# Reshaping a nanobody loop on a DUF2490 barrel face

The target chain ended in a phenylalanine, and that last residue lay inside the binding site: a greasy tip beside a surface otherwise crowded with lysines, arginines, glutamates and polar strand residues. A binder here had to satisfy both characters at once.

The target was a DUF2490 domain-containing protein from Chishuiella, and the binder was a nanobody. Its three variable loops are called CDR1, CDR2 and CDR3. Every structure and every ranking below came from a prediction model; no binding was measured in the laboratory.

Target sequence: MKNLKVIIIGILGLVSNHLKAQLSPPGLGKADVVQWSALGIKQDINDKWQSVTYTGWGNKSEHDKYNPLEKNAIWILNQEFYKKINDKWRYSFALSYRRQNEFETNEFGDETKDVKQEFRVYGRINYQINLDKLKITPTFRQELRRFYTSDFKNDGDDWQLRSRFRIQFAYKLDEEERHKITASAESLFSTKYDIEKEDWSEFDYNESRFTLYYSYSPKNIPAQFNIGYMNNLVGNHNPYSVNYFAFDVILTNIF

Starting nanobody: QVQLQESGGGLVQAGGSLRLSCAASGNIYINDTMGWYRQAPGKEREFVASITNPGRTFYADSVKGRFTISRDNAKNTVYLQMNSLKPEDTAVYYCAVKRNGYNAWFIDYDYWGQGTQVTVSS

Residues were numbered sequentially along each chain, not by an antibody scheme. In the starting model, CDR1 lay along the target's Glu176 and its 217–222 loop. CDR2 reached the target's Asn253, Ile254 and Phe255. The long CDR3 crossed the charged strands, where binder Asp108 paired with target Arg90. Each variant was compared with the incumbent, the best design so far.

## Y29P and W105Y

This variant carried two replacements, Y29P in CDR1 and W105Y in CDR3, and it ranked far lower than the starting design, which remained the incumbent. Tyr29 had hydrogen-bonded through its side chain to the backbone of target Glu176 and packed against Arg178 and Lys219. Trp105 had rested on Lys20, Gln22 and Tyr82. The model found no settled placement for the variant, so the new contacts could not be read, nor the blame divided.

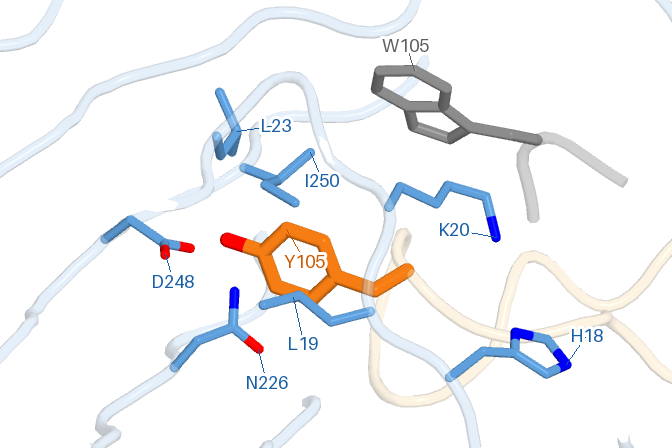
W105Y, with the old side chain in gray, the new one in orange and target residues, including Lys20, Leu23 and Ile250, in blue. Here and below, any dashes link polar atoms that lie close in one sampled model; the text follows the consensus of the predictions, so the two can differ.

## P54D, A104L and F106H

P54D in CDR2 was combined with A104L and F106H in CDR3, and the calculation strongly disfavored the trio. The incumbent stayed. Pro54 had packed on target Ile254 and Phe255, Phe106 had packed on Lys20, and Ala104 had made only glancing contact. The variant again lacked a dependable pose. An acid facing the greasy chain end may have been costly, but three simultaneous changes left that unproven.

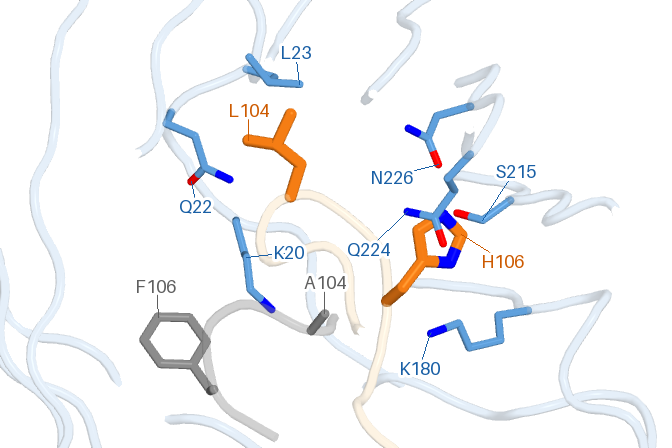
F106H and A104L near target Lys20, Gln22, Lys180 and Gln224.

## D108R

D108R, a single replacement in CDR3, caused a large fall in predicted affinity, and the incumbent was kept. Asp108 had formed a salt bridge with target Arg90. Arginine reversed the charge, probably setting two positive groups against each other. No reliable pose emerged to show where the new side chain went.

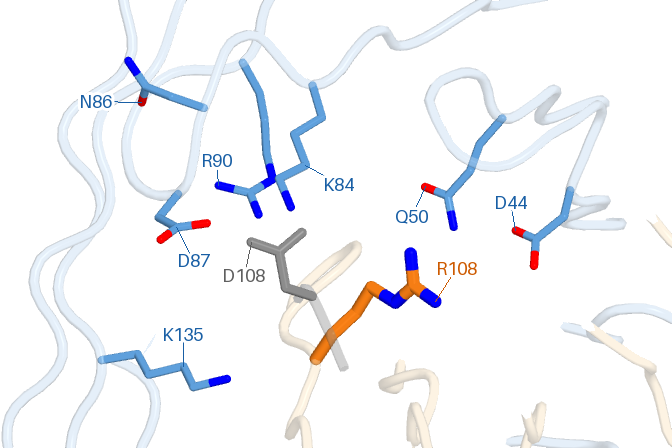
D108R beside target Arg90, with Asp44, Lys84 and Lys135 nearby.

## F106E and I107L

F106E and I107L, neighbors in CDR3, together ranked higher than the starting design and became the new incumbent. Phe106 had packed on target Lys20 and Ile107 on Lys135. In the variant, Glu106 lay loosely near Lys42, Gln128 and Lys135, while Leu107 lightly met Gln50 and Lys84. An acid probably suited these lysine-rich surroundings better than a greasy ring. The whole pose also shifted, however, so the gain could not be assigned to either replacement.

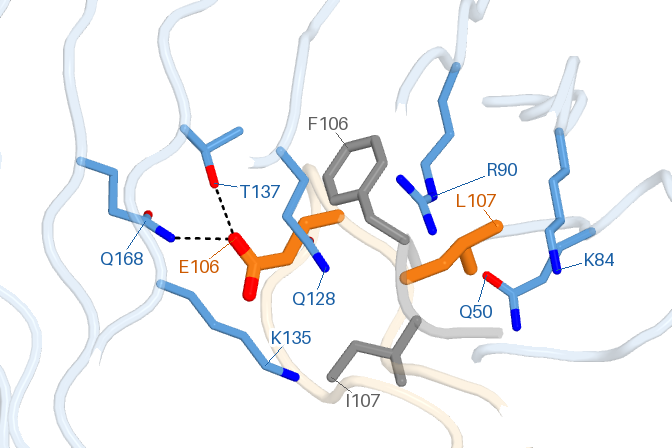
F106E and I107L among target Lys84, Arg90, Gln128 and Lys135.

## I30N

I30N in CDR1 ranked lower, and the incumbent held. Ile30 had shared a backbone-to-backbone hydrogen bond with target Lys219 and packed on Asn220 and Ile221. Asn30 kept the backbone bond and added a side-chain bond to the backbone of Asn220, but lost the packing on Ile221. That lost greasy contact may have outweighed the extra polar one. The pose moved as well, and new contacts elsewhere, including a salt bridge from Glu106 to Lys180, did not rescue the ranking.

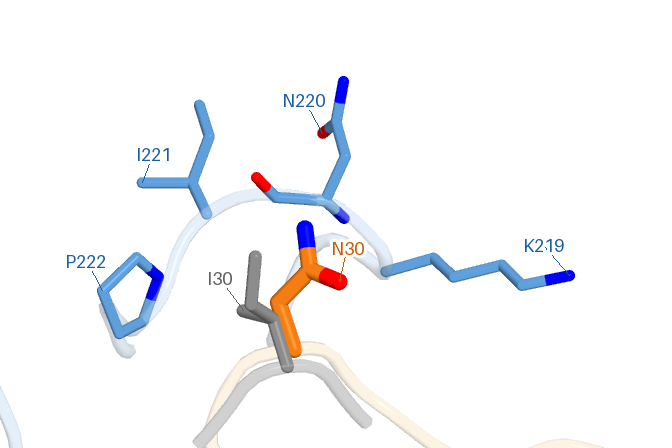
I30N at the target loop formed by Lys219, Asn220, Ile221 and Pro222.

## D110Y

D110Y, a lone CDR3 replacement, brought a large predicted gain and became the incumbent. Asp110 had made no steady contact with the target. Tyr110 formed a hydrogen bond to target Lys84, putting an idle position to work. Contacts also appeared farther away: Tyr29 reached Pro218, Ala104 packed on Val52, and Tyr102 made a backbone hydrogen bond to Gln224. The likely reason was that tyrosine offered both length and a polar hydroxyl group.

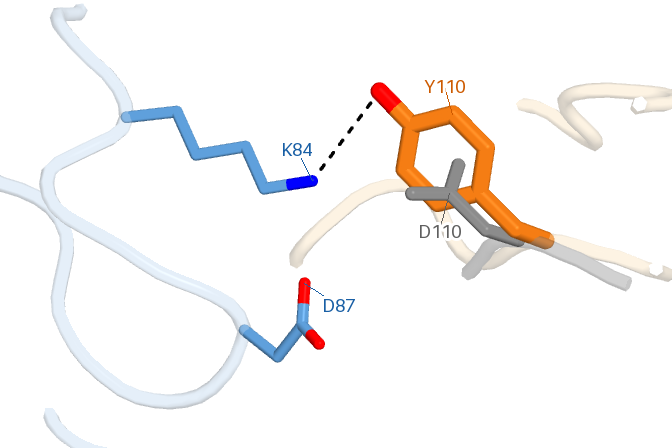
D110Y beside target Lys84 and Asp87.

## P54Y, Y102I and L107W

P54Y in CDR2 was joined by Y102I and L107W in CDR3, and the modelled interface deteriorated sharply, leaving the incumbent in place. Tyr54 had only loose contact with Pro222 and Asn253, where Pro54 had packed on Phe255. Ile102 gave up the packing of Tyr102 on Lys180 and Ser215, along with its backbone hydrogen bond to Gln224. Trp107 actually spread over more of the strand, from Lys88 to Gln128, but lost Leu107's backbone hydrogen bond to Gln128. Lost anchoring probably mattered more than added bulk, though the three effects could not be separated.

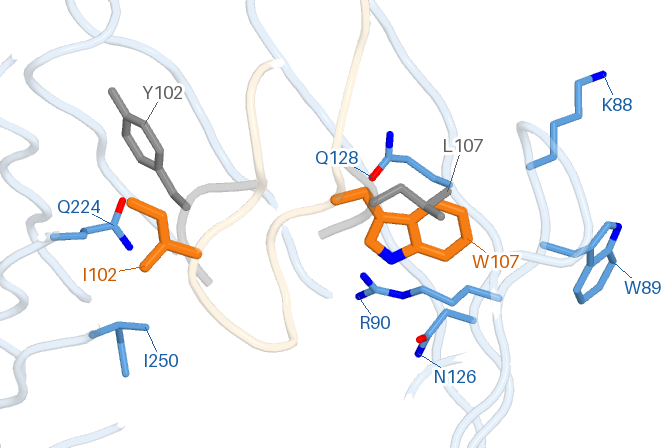
L107W and Y102I near target Trp89, Arg90, Gln128 and Gln224.

## N27H and I30K

Two CDR1 replacements, N27H and I30K, ranked far below the incumbent, which was retained. His27 still packed on target Glu176 but lost the side-chain hydrogen bond that Asn27 had made to its backbone. Lys30 kept the backbone pairing with Lys219, yet its packing shrank from four residues, Lys219 through Pro222, to Asn220 alone. As with I30N, a polar side chain here surrendered greasy contact, a plausible part of the predicted loss.

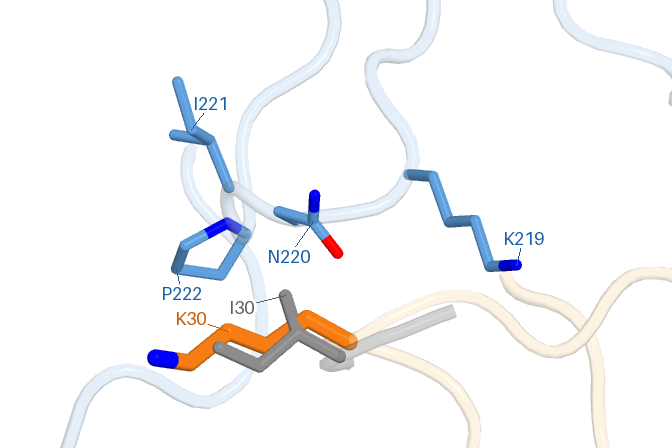
I30K facing target Lys219, Asn220, Ile221 and Pro222.

## D108L and Y111F

D108L and Y111F, both in CDR3, were heavily disfavored by the calculation, and the incumbent survived. After the earlier pose shift, Asp108 had paired with target Lys42 and hydrogen-bonded to Gln50, despite lying near the like-charged Asp44. Leu108 merely packed on Lys84. Phe111, lacking a hydroxyl, lost Tyr111's hydrogen bond to Glu177 and made no steady contact. Removing polar partners from a charged surface probably explained much of the drop, but the pair did not show which loss weighed more.

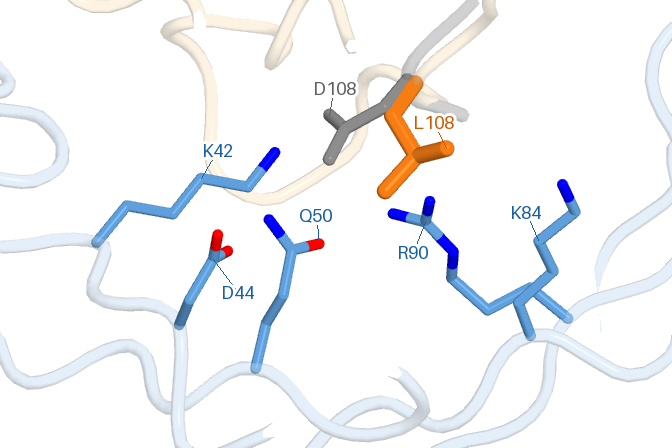
D108L with target Lys42, Asp44, Gln50, Lys84 and Arg90.

## P54V and E106F

P54V in CDR2 and E106F in CDR3 sent predicted affinity down steeply, so the incumbent was unchanged. Val54 touched Asn253, Ile254 and Phe255 only lightly, whereas Pro54 had packed on Phe255. Phe106 kept the backbone hydrogen bond to Arg90 and gained packing on Ala170, while Tyr109 lost its packing on Glu177. These modest changes did not fully explain so large a drop.

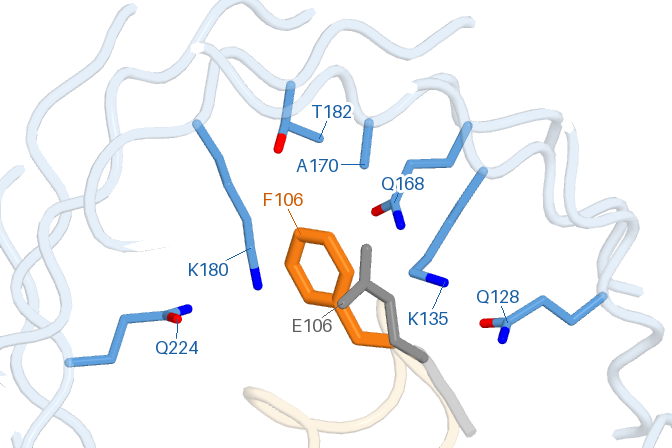
E106F near target Lys135, Ala170, Lys180 and Gln224.

## I28L and Y110W

I28L in CDR1 and Y110W in CDR3 together ranked lower than the incumbent, which stayed. Leu28 grazed target Lys219 just as Ile28 had. Trp110 packed on Lys84 but lacked the hydrogen bond made by Tyr110. That missing bond was the clearest difference and a reasonable explanation, although the accompanying change prevented a clean test.

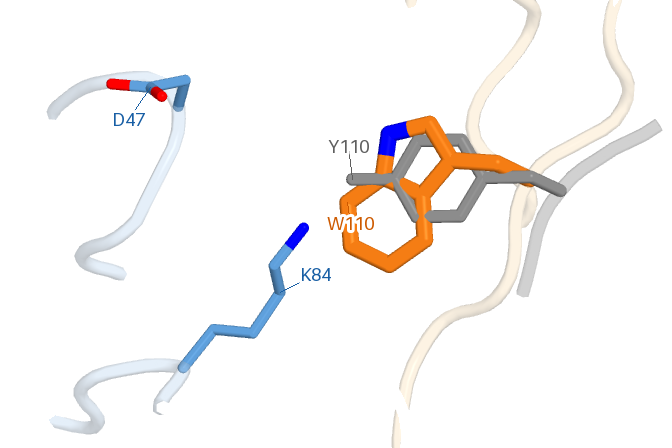
Y110W beside target Asp47 and Lys84.

## N53F, P54V and W105Y

N53F and P54V in CDR2, with W105Y in CDR3, improved the modelled interface, and this variant became the incumbent. Asn53 had made no steady contact; Phe53 packed on target Pro222 and Asn253. Val54 now packed on both Ile254 and Phe255. Tyr105 exchanged Trp105's backbone hydrogen bond to Asn126 for a side-chain bond to Arg124, and Glu106 formed a salt bridge with Lys135. Filling the greasy edge probably helped, but the gain belonged to the trio. P54V and W105Y had each appeared in a low-ranking combination, so their effects may have depended on their companions.

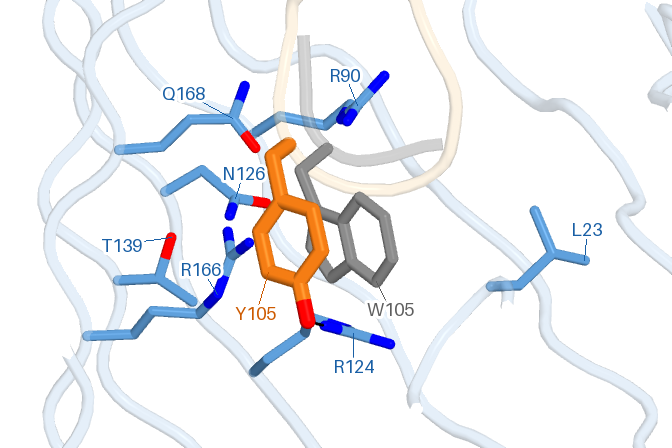
W105Y with target Arg90, Arg124, Asn126 and Arg166.

## Y29P

Y29P, this time alone, ranked lower, and the incumbent was kept. Tyr29 had hydrogen-bonded through its side chain to the backbone of target Glu176, Glu177 and Arg178 while packing on Ser217, Pro218 and Lys219. Pro29 only skimmed Lys219, and neighboring Asn27 lost its own hydrogen bonds. Proline has neither an aromatic ring nor a hydroxyl, which fits the loss.

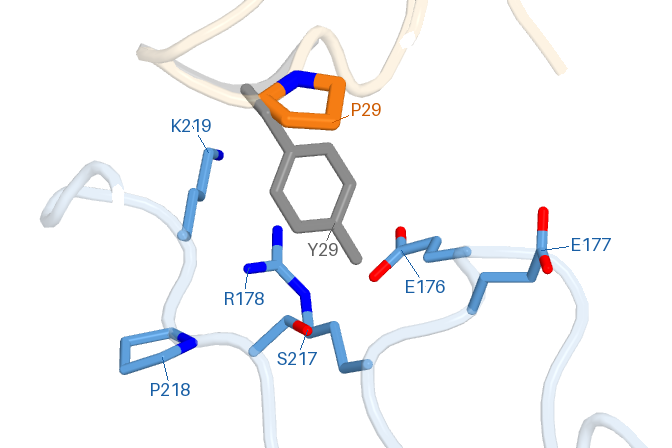
Y29P near target Glu176, Glu177, Arg178, Pro218 and Lys219.

## N31S

N31S in CDR1 left the ranking essentially level, so the incumbent was not replaced. Asn31 had packed on target Pro222; Ser31 did the same and also touched Thr252. Asn100 picked up a hydrogen bond to Gln50. The replacement kept the main contact and stayed small and polar, consistent with the near-tie.

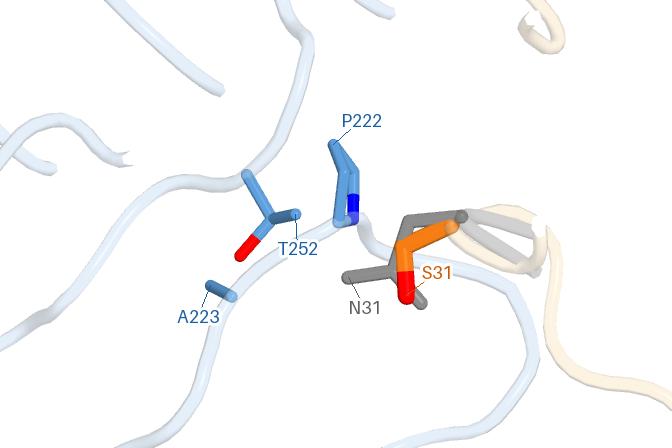
N31S at target Pro222, Ala223 and Thr252.

## N103R and E106N

N103R and E106N, both in CDR3, ranked higher and became the new incumbent. Asn103 had barely met target Gln224 and Ile250. Arg103 formed a salt bridge with Asp248 and packed on Thr182 and Tyr213. Asn106 gave up Glu106's salt bridges with Lys135 and Lys180 but hydrogen-bonded to Gln128, Thr137 and Gln168. The new opposite-charge pair offered a plausible reason for the gain, though the two replacements were never separated.

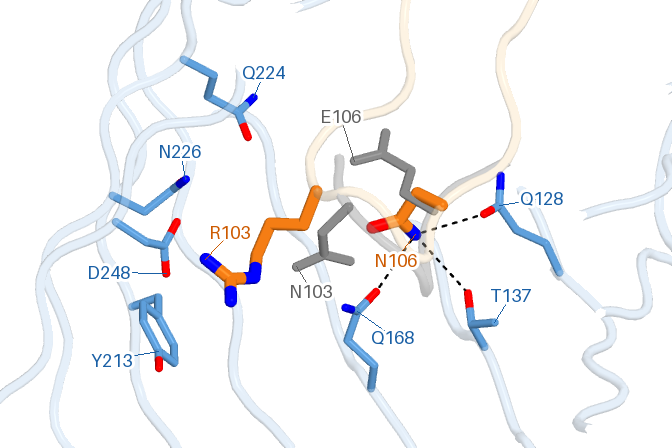
N103R and E106N with target Gln128, Thr137, Gln168 and Asp248.

## T33W and Y102V

T33W in CDR1 and Y102V in CDR3 ranked lower together, and the incumbent remained. Trp33 packed on target Asp44, which Thr33 had only brushed. Val102 kept contact with Lys180 and added Thr182, but lost Tyr102's packing on Lys135, Ala170 and Lys172, plus its backbone hydrogen bond to Gln224. The smaller, non-aromatic side chain probably covered too little surface.

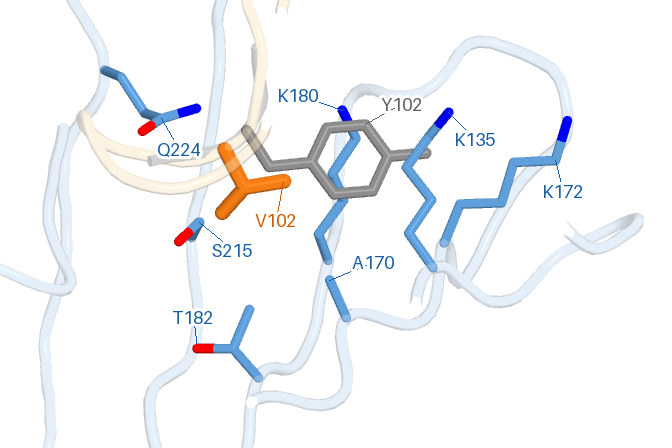
Y102V among target Lys135, Ala170, Lys172, Lys180 and Gln224.

## The best-ranked design

The best design overall was the variant that introduced N103R and E106N. Relative to the start, it carried N53F, P54V, N103R, W105Y, F106N, I107L and D110Y, and it ranked far higher in the calculation.

Best-ranked nanobody: QVQLQESGGGLVQAGGSLRLSCAASGNIYINDTMGWYRQAPGKEREFVASITFVGRTFYADSVKGRFTISRDNAKNTVYLQMNSLKPEDTAVYYCAVKRNGYRAYNLDYYYWGQGTQVTVSS

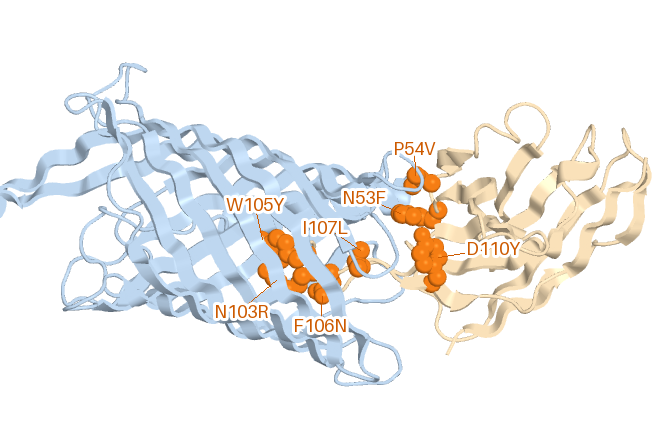
The whole complex, with the target in pale blue, the nanobody in pale orange and the side chains changed from the start as orange spheres.

## What this target wanted from a binder

The predictions favored a CDR1 that gripped the target's 176–178 and 217–222 stretches. Tyr29 was the best-supported choice there, since proline ranked lower even alone. Position 30 favored a greasy side chain over asparagine, and lysine also fared poorly in a pair. Position 31 tolerated a small polar swap.

In CDR2, the predictions were consistent with greasy side chains at 53 and 54, near Pro222 and the Ile254–Phe255 chain end. The evidence at 54 was mixed, because valine appeared in both a high- and a low-ranking combination.

CDR3 needed polar precision. Asp108 was worth keeping: reversing its charge was strongly disfavored, and leucine fell in a pair. Tyrosine at 110 gave the clearest single gain, through Lys84. Tyr102 and Tyr111 also appeared worth preserving, though they were changed only in combinations. At 106, asparagine and glutamate appeared in favored variants, while phenylalanine and histidine appeared in disfavored ones. Arginine at 103 had a suitable partner in Asp248.

The main things to avoid were positive charge facing Arg90, loss of hydrogen-bonding groups along the charged strands, and bulk added at the expense of existing anchors.